# Antibody Fv substitutions against an *Enterocloster bolteae* HTH protein

The target was the HTH cro/C1-type domain-containing protein from *Enterocloster bolteae*.

Target sequence: MHIEIDLERLLKEKHKSKNFVCEECGLQRTQFNNYCKNKVSRVDLTILAKMCACLDCTPNDILKIVKETAKDE

Starting Fv, numbered sequentially along each chain: VH: EVQLVESGGGLVQPGGSLRLSCAASGFTFSIRNMHWVRQAPGKGLEWLGEILASSGEADYADSVKGRFTISADTSKNTAYLQMNSLRAEDTAVYYCARLASGHDGAAFAYWGQGTLVTVSS VL: DIQMTQSPSSLSASVGDRVTITCRASQDNGSPLAWYQQKPGKAPKLLIYSASNLESGVPSRFSGSGSGTDFTLTISSLQPEDFATYYCQQDGDDSFTFGQGTKVEIK

Modelled complex:
Amino acid sequence: MHIEIDLERLLKEKHKSKNFVCEECGLQRTQFNNYCKNKVSRVDLTILAKMCACLDCTPNDILKIVKETAKDE
Amino acid sequence: EVQLVESGGGLVQPGGSLRLSCAASGFTFSIRNMHWVRQAPGKGLEWLGEILASSGEADYADSVKGRFTISADTSKNTAYLQMNSLRAEDTAVYYCARLASGHDGAAFAYWGQGTLVTVSS
Amino acid sequence: DIQMTQSPSSLSASVGDRVTITCRASQDNGSPLAWYQQKPGKAPKLLIYSASNLESGVPSRFSGSGSGTDFTLTISSLQPEDFATYYCQQDGDDSFTFGQGTKVEIK
Repeated sequence: MHIEIDLERLLKEKHKSKNFVCEECGLQRTQFNNYCKNKVSRVDLTILAKMCACLDCTPNDILKIVKETAKDE
Repeated sequence: EVQLVESGGGLVQPGGSLRLSCAASGFTFSIRNMHWVRQAPGKGLEWLGEILASSGEADYADSVKGRFTISADTSKNTAYLQMNSLRAEDTAVYYCARLASGHDGAAFAYWGQGTLVTVSS
Repeated sequence: DIQMTQSPSSLSASVGDRVTITCRASQDNGSPLAWYQQKPGKAPKLLIYSASNLESGVPSRFSGSGSGTDFTLTISSLQPEDFATYYCQQDGDDSFTFGQGTKVEIK
């Protein structure tokens, strides 16, 4: 079981662009892209809060538990 | 009133360098992303990159990555495009632009008048 | 990233004609689409944002429609000042992408 950031789906559902989030929340685009691509191992709580406010959502909408697949054999 | 004014265009030889300026007014420069877009003669629009002035970090289109550098000086409300290793295909009008605020869309509502860069022997 | 293809590349029309320009994205990334007008020697001017919303100060004869990968700009009754080149644009993953442009010429 691990956690993934599910921002790409959320942007599509909320009909928001990446630039809208960056402009409204004062986020740098490269930093935001790294969250979208799951290229991070830690989440800045200030950034998470800004994303929730801009997207009118909760942390649970962004952070998803991914269950692991069955083992070999 | 938002205003963007480019300057620094001119004639330069292949392999040369040139720095363009985008003087901004009418908004809080430090909290906005500034963009560069160019248009070769008779051609369409090409996005080149952006910078968030407060952080100083920039993003680039693949076509110019490694040759162009975007910077900003918040004390002067000015963004810069440093162009190195210029080629004939870099000949274009260069615009700075800013996205609309408060829109749900990623749309360039504000543009400068453009500055011409000609790369020729 | 996304490629934007406009059709037609150019057209000729008379004052009063209904003009339709299409823009097709290579994939649906859910991003809003914008339309711009550009006259010779001038910077682009934003007409439409989020596919169908008219920018302030733009005449109501301009309208936008479409979703997904297929978008349309319509000029309901072409005026002499509408002679220009029109571009569509979307925000891609790592860049902004413009269509190649559609030149509208008056007959």

All structures and effects here were computed, so each outcome came from a prediction and not from an assay.

## Design 1: heavy A58L and light D93W

Predicted affinity following heavy A58L and light D93W turned out lower than that of the starting design. Light D93, in CDR-L3, had formed a salt bridge with target K18, while heavy A58, in CDR-H2, had only grazed target Q28. Tryptophan removed the charge and both substitutions added bulk, but the variant could not be placed reliably on the target, so the cause stayed uncertain. Neither was kept.

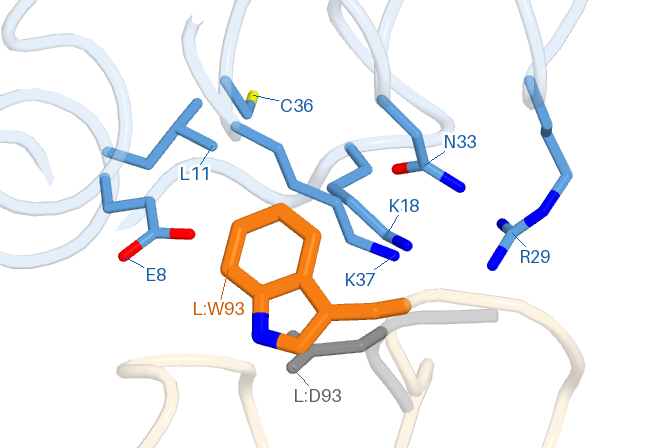
Light D93W near target K18, R29, N33 and K37, with the old side chain in gray, the new one in orange and target residues in blue. Each close-up shows one of several predicted models, with close polar atoms joined by dashes; the text counts only contacts that most of the models share.

## Design 2: heavy D104L and G105S

Heavy D104L with G105S likely disfavored complex formation relative to the starting design. In CDR-H3, D104 had rested against target K16 and paired with its charge, and G105 had brushed target S17. Leucine cannot form a salt bridge, and serine allows fewer backbone conformations than glycine. Either could have mattered, but there was no trustworthy model of the complex to check. The pair was dropped.

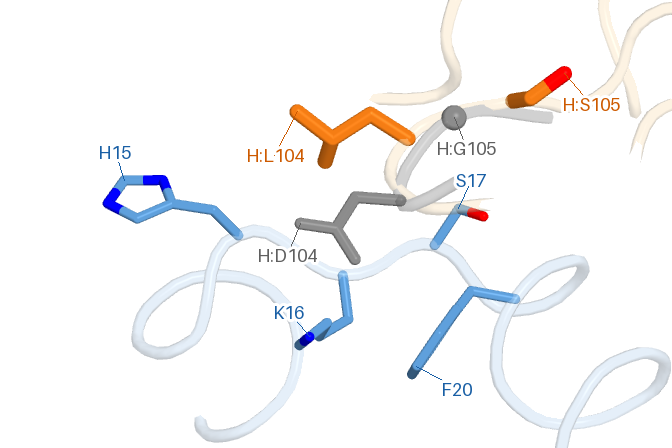
Heavy D104L and G105S with target H15, K16, S17 and F20.

## Design 3: heavy E57D and light D94T

The heavy E57D, light D94T variant was expected to bind on par with the starting design. The shorter acid at heavy 57, in CDR-H2, still lay against target Q28. Light T94, in CDR-L3, gave up the aspartate's salt bridge to target K37 and only skimmed target R29. That bridge therefore seemed dispensable, as exposed ion pairs often are. The starting design stayed in place.

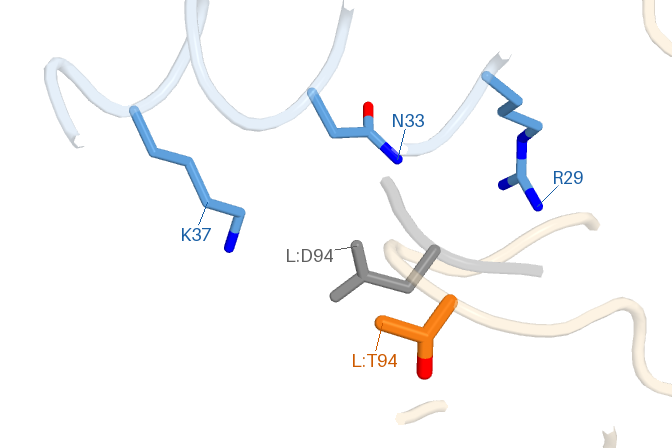
Light D94T with target R29, N33 and K37.

## Design 4: light F96E

The binder with light F96E was a stronger predicted hit than the starting design. The phenylalanine, in CDR-L3, had hardly reached target N19. Glutamate hydrogen-bonded to N19 and formed a salt bridge with target R29, which suggested that this polar spot suited a carboxylate better than a ring.

Heavy E50 and D59 also settled against target R29, and heavy E57 gained a backbone hydrogen bond to target Q28. The bridge from light D93 to target K18 disappeared, so it was evidently not required for a gain. As the only substitution, F96E earned the credit and was carried forward.

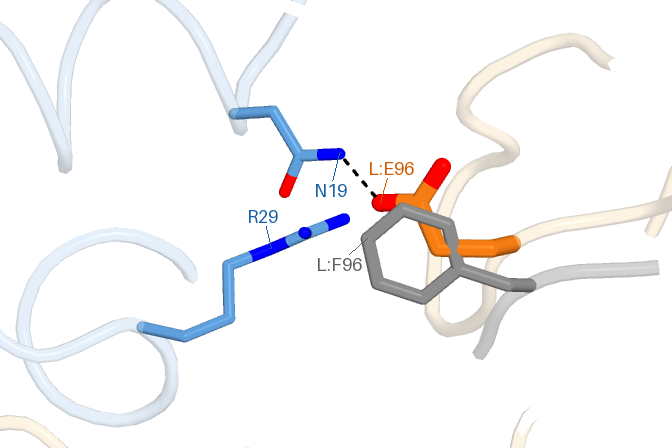
Light F96E with target N19 and R29.

## Design 5: heavy I31V and A58I

Predicted affinity following heavy I31V and A58I came out below that of the best design so far. V31, in CDR-H1, made marginal contact with target E23 where isoleucine had made no consistent contact. I58 lost the alanine's faint contacts with target Q28 and T30.

Heavy E50 and D59 came away from target R29, and heavy E57 lost its bond to target Q28. New bonds from heavy G105 and light D93 apparently did not compensate. A larger residue at heavy 58 may have disturbed CDR-H2, which would also fit design 1, but neither design isolated it. Both substitutions were discarded.

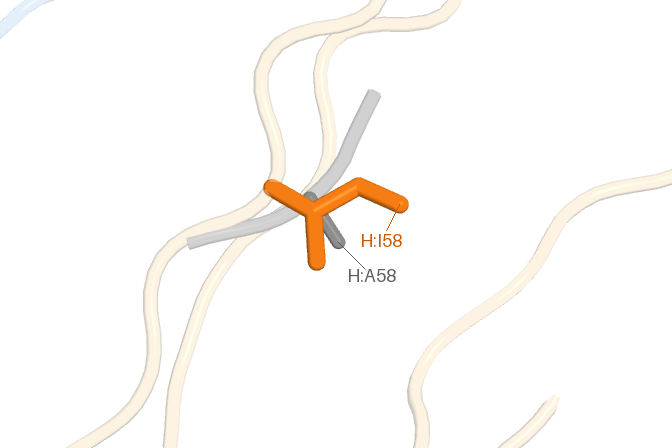
Heavy A58I, with the old binder laid onto the new pose and no target residue close enough to draw.

## Design 6: heavy G102L and light P32Y

Heavy G102L with light P32Y likely disfavored complex formation compared with the best design so far. G102, in CDR-H3, had made a backbone hydrogen bond to target E24, whereas leucine had no lasting contact. Light Y32, in CDR-L1, kept the proline's packing against target H15, K16 and S17 and added hydrogen bonds to the backbone of target L11 and K16.

However, heavy L52 and E57 lost contacts with target Q28, and light D91 lost its packing against target S17. Replacing a flexible glycine and a rigid proline may have reshaped the loops enough to outweigh the new bonds. Neither was retained.

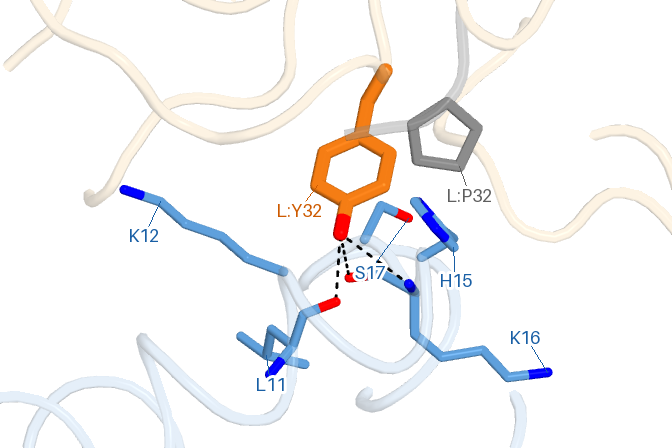
Light P32Y with target L11, K12, H15, K16 and S17.

## Design 7: heavy R98T and H103D

The heavy R98T, H103D variant was expected to bind more weakly than the best design so far. Both CDR-H3 positions were peripheral: threonine lost the arginine's slight contact with target E23, and aspartate grazed target F20 just as histidine had.

Among other shifts, heavy G102 lost its backbone bond to target E24 and heavy E50 left target R29. The loop had become more negative near the target's acidic E23 and E24, which was one possible explanation, though the direct contacts did not settle it. The pair was dropped.

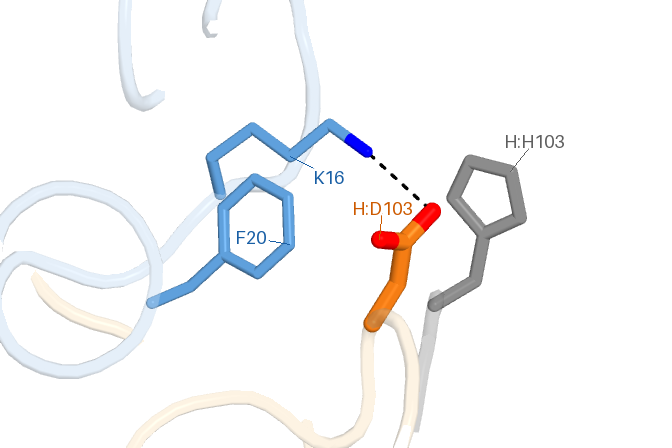
Heavy H103D with target K16 and F20, the old binder laid onto the new pose.

## Design 8: heavy L99N and light D91A

The binder with heavy L99N and light D91A was a much weaker predicted hit than the best design so far. Heavy L99, in CDR-H3, had packed against target N19 and E23. Light D91, in CDR-L3, had packed against target S17 and N19, hydrogen-bonded to the backbone of K18 and N19, and formed a salt bridge with R29.

Alanine could supply none of those side-chain bonds, and asparagine made a hydrophobic contact polar. No dependable pose emerged, so the loss could not be divided between them. Both were rejected.

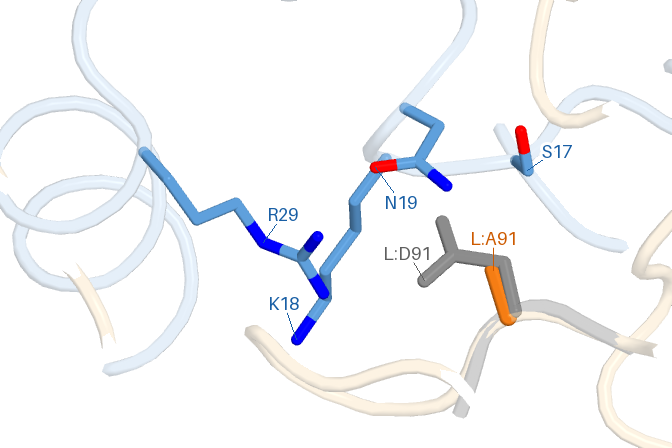
Light D91A with target S17, K18, N19 and R29, the variant laid onto the earlier design's pose.

## Design 9: heavy N33Y and light D94E

Predicted affinity following heavy N33Y and light D94E turned out far higher than that of the best design so far. Heavy N33, in CDR-H1, had been only loosely in touch with target C22, E23 and L27. Tyrosine packed against C22 and E23, made a backbone hydrogen bond to E23 and bonded to the backbone of L27. Light E94 lost the bridge to target K37 in this model and merely brushed target R29 and N33.

Heavy L52 shifted from target Q28 to G26, and light D93 regained its bridge to target K18. The contacts pointed to the ring filling underused space, although the two substitutions were not tested separately. Both were carried forward.

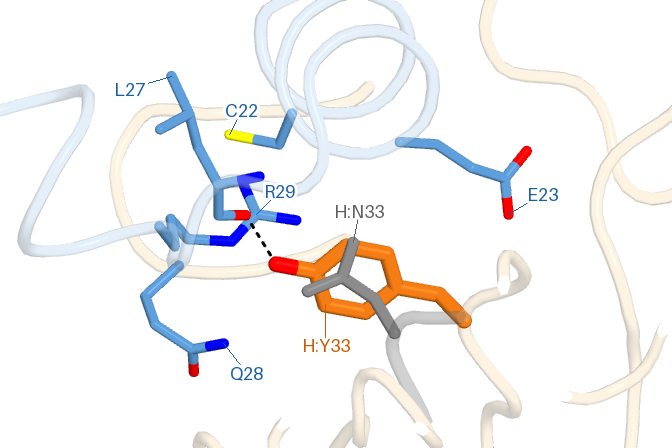
Heavy N33Y with target C22, E23, L27, Q28 and R29.

## Design 10: light D28L and E96D

Light D28L with E96D likely disfavored complex formation strongly against the best design so far. Leucine at 28, in CDR-L1, lost the aspartate's salt bridge to target K12. D96 kept both the hydrogen bond to target N19 and the bridge to target R29, but light D91 and D93 lost their own bonds to R29.

An acid one methylene shorter may have held the arginine where its other partners could not reach it. The lost K12 bridge could also have contributed. Neither substitution was kept.

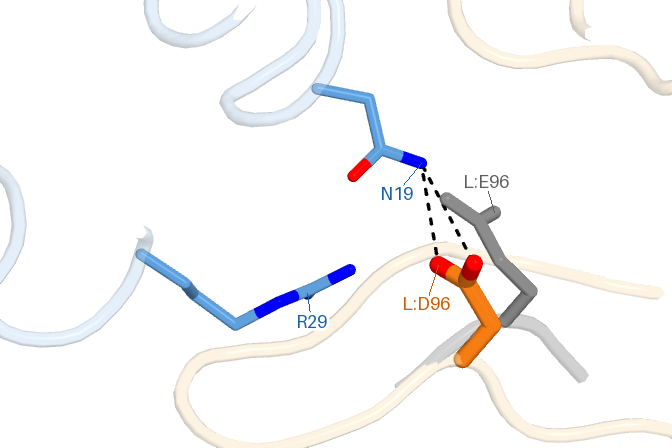
Light E96D with target N19 and R29.

## Design 11: heavy L99I and light N29F

The heavy L99I, light N29F variant was expected to bind far more weakly than the best design so far. Heavy L99 had sat against target N19, while light N29, in CDR-L1, had scarcely met target K12. Isoleucine branches closer to the backbone than leucine, and phenylalanine is much larger than asparagine, so either might have spoiled the fit. The modelled complex was too uncertain to tell, and the pair was discarded.

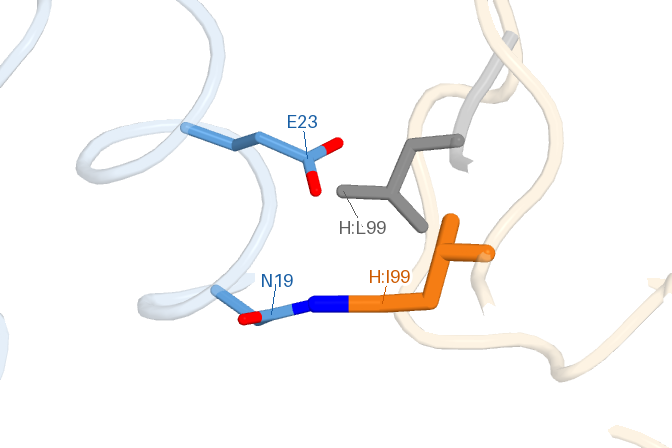
Heavy L99I with target N19 and E23.

## Design 12: heavy S55Q and light A51N

The binder with heavy S55Q and light A51N was a stronger predicted hit than the best design so far. Heavy S55, in CDR-H2, had only just reached target Q28. The longer glutamine packed against it and hydrogen-bonded to the backbone of target G26, while heavy A106 gained packing against target F20.

Light 51, in CDR-L2, had no persistent target contact as either residue. Glutamine's reach was therefore the more plausible explanation, though an indirect effect of A51N was not excluded. Both were carried forward.

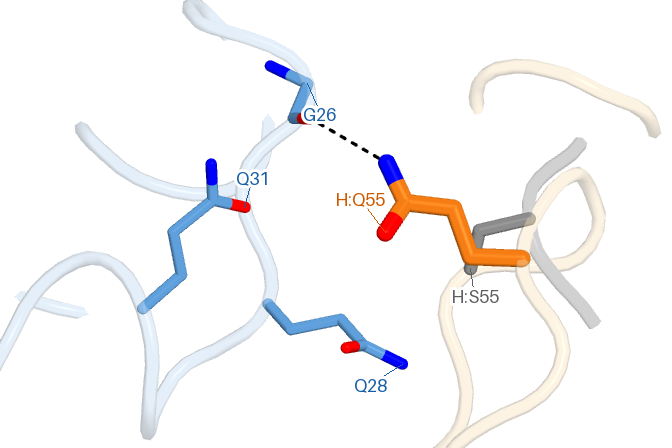
Heavy S55Q with target G26, Q28 and Q31.

## Design 13: light S95T and E96W

Predicted affinity following light S95T and E96W fell far below that of the best design so far. Tryptophan lost the glutamate's bonds to target N19 and R29 and only skimmed the arginine. Next to it in CDR-L3, threonine lost the serine's faint contact with R29.

The salt bridges from heavy E50 to target R29 and from light D28 to target K12 also vanished. As with the original phenylalanine, a ring at light 96 seemed a poor match for this polar site, though S95T may have shared the blame. Both were dropped.

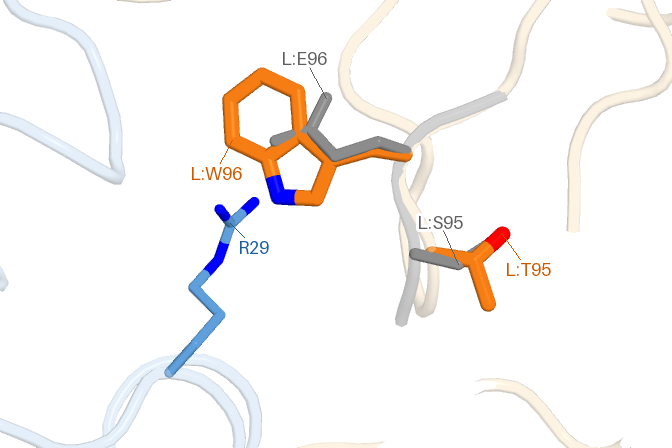
Light E96W and S95T with target R29, the old binder laid onto the new pose.

## Design 14: heavy Y33F and light D91Q

Heavy Y33F with light D91Q likely disfavored complex formation relative to the best design so far. Phenylalanine kept the packing against target C22 and E23 but lost the tyrosine's bonds to the backbone of target L27 and R29. Light Q91 still bonded to the backbone of target K18 and N19, but being neutral, it could only pack against R29 where aspartate had formed a salt bridge.

Light P32 also came away from target K16 and S17. Either the missing hydroxyl or the missing charge could have explained the drop, and the pair was not kept.

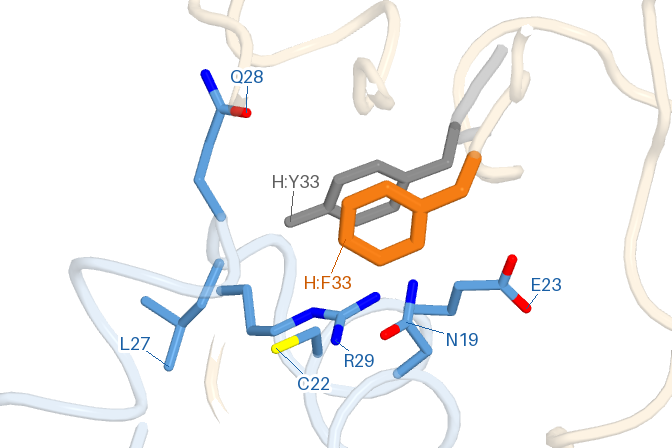
Heavy Y33F with target N19, C22, E23, L27, Q28 and R29.

## Design 15: heavy Y33F

The variant with heavy Y33F alone was expected to bind on par with the best design so far. The ring packed against target C22, E23 and Q28, and the backbone bond to E23 survived. The hydroxyl's bonds were gone, while heavy D59 picked up bonds to the backbone of target R29 and T30.

This suggested that the ring mattered more than the hydroxyl, and that light D91Q was the likelier cause of the loss in design 14. Tyrosine was retained.

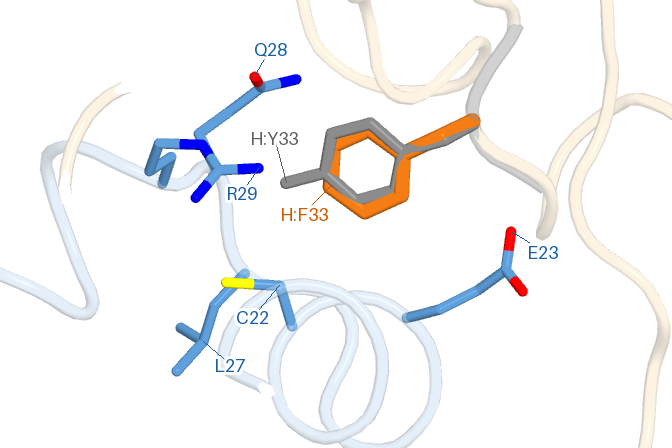
Heavy Y33F with target C22, E23, L27, Q28 and R29.

## Design 16: light P32I and D93G

The binder with light P32I and D93G was a weaker predicted hit than the best design so far. Isoleucine packed against target H15 and S17, where proline had covered K16 and S17. Glycine removed an unfavorable approach between the aspartate and target E8, but also lost the bridge to target K18 and a backbone bond to target N33.

Heavy E50 and light E96 both lost their bridges to target R29, and light G92 lost its backbone bond there. A looser CDR-L3 may have unsettled that cluster, though P32I could also have contributed. Neither was kept.

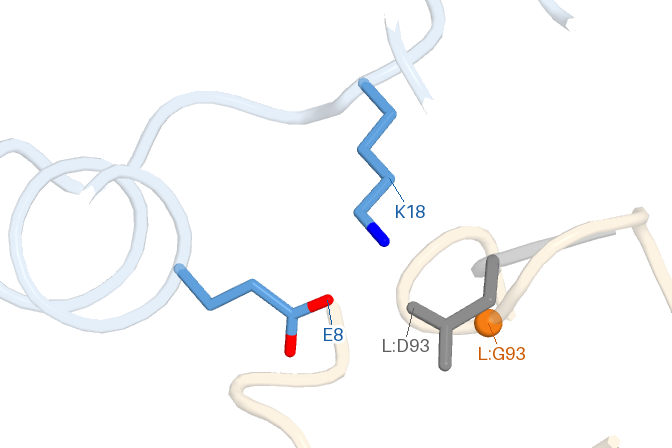
Light D93G with target E8 and K18.

## Design 17: heavy Y33V and L52G

Predicted affinity following heavy Y33V and L52G turned out far lower than that of the best design so far. Valine hardly reached target C22 and E23 and made none of the tyrosine's hydrogen bonds. Glycine at 52, in CDR-H2, gave up the leucine's packing against target G26 and L27.

Shrinking both side chains probably left this patch poorly covered, and a new bridge from heavy R98 to target E23 did not rescue it. Both were rejected.

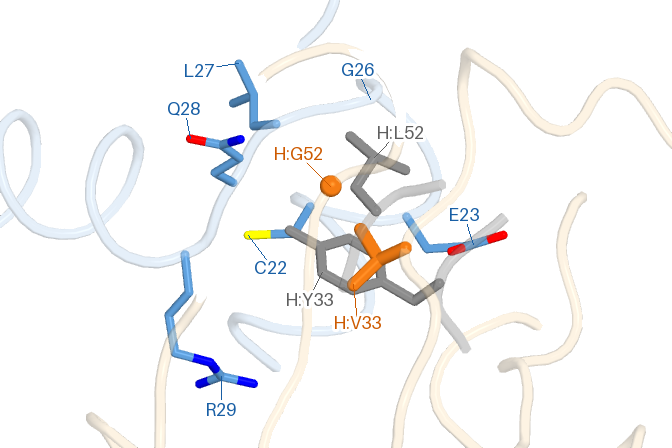
Heavy Y33V and L52G with target C22, E23, G26, L27, Q28 and R29.

## Design 18: heavy D104N and light S95K

Heavy D104N with light S95K likely left complex formation unaffected relative to the best design so far. Asparagine traded the salt bridge to target K16 for slight contacts with target H15, K16, S17 and F20. Light K95 only brushed target R29, as serine had.

The charge at heavy 104 thus looked optional, and the loss in design 2 more plausibly came from leucine's shape and hydrophobicity or from G105S. Neither substitution was adopted.

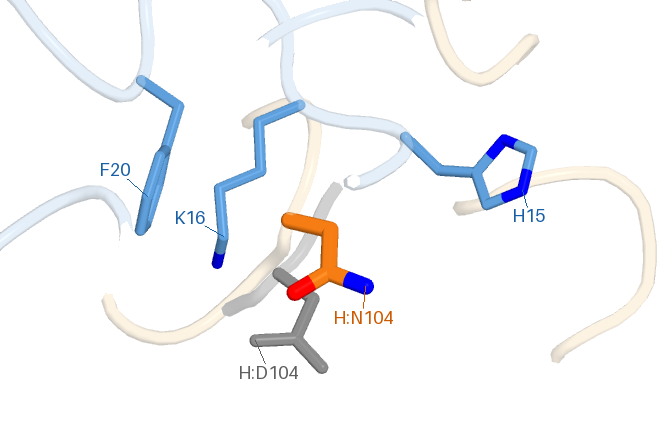
Heavy D104N with target H15, K16 and F20.

## The best design overall

Design 12 was the best, with a confidently modelled interface and far stronger predicted binding than the start. It carried heavy N33Y and S55Q with light A51N, D94E and F96E.

Final sequence: VH: EVQLVESGGGLVQPGGSLRLSCAASGFTFSIRYMHWVRQAPGKGLEWLGEILASQGEADYADSVKGRFTISADTSKNTAYLQMNSLRAEDTAVYYCARLASGHDGAAFAYWGQGTLVTVSS VL: DIQMTQSPSSLSASVGDRVTITCRASQDNGSPLAWYQQKPGKAPKLLIYSNSNLESGVPSRFSGSGSGTDFTLTISSLQPEDFATYYCQQDGDESETFGQGTKVEIK

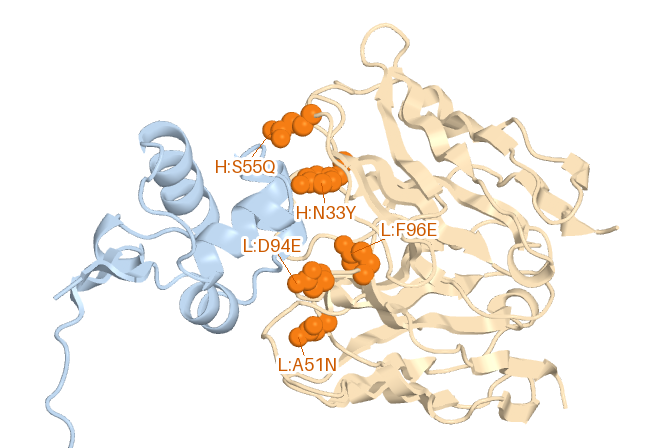
The whole final complex, with the target in pale blue, the binder in pale orange and side chains that differ from the start as orange spheres.

## What the predictions favored against this target

The predictions favored acids around target R29. Light D91, light E96 and heavy E50 all formed salt bridges with it, and the light-chain pair also engaged target N19 and its neighborhood. Glutamate at light 96 was the one gain traced to a single substitution.

They also favored good coverage of target C22 through Q28: an aromatic ring at heavy 33, either tyrosine or phenylalanine, leucine at heavy 52, and a long polar side chain such as glutamine at heavy 55. Heavy R32 paired with target E23, heavy L99 packed against target N19, and light P32 lay against target K16 and S17.

Some salt bridges to target lysines appeared to matter less, since the charges at light 94 and heavy 104 were each removed without a net predicted loss. The changes to avoid were neutralizing light 91, putting a ring or a shorter acid at light 96, shrinking heavy 33 and 52 together, enlarging heavy 58, and replacing heavy L99, light P32 or light D93. Most of those warnings came from paired substitutions, so they were less certain for any one position.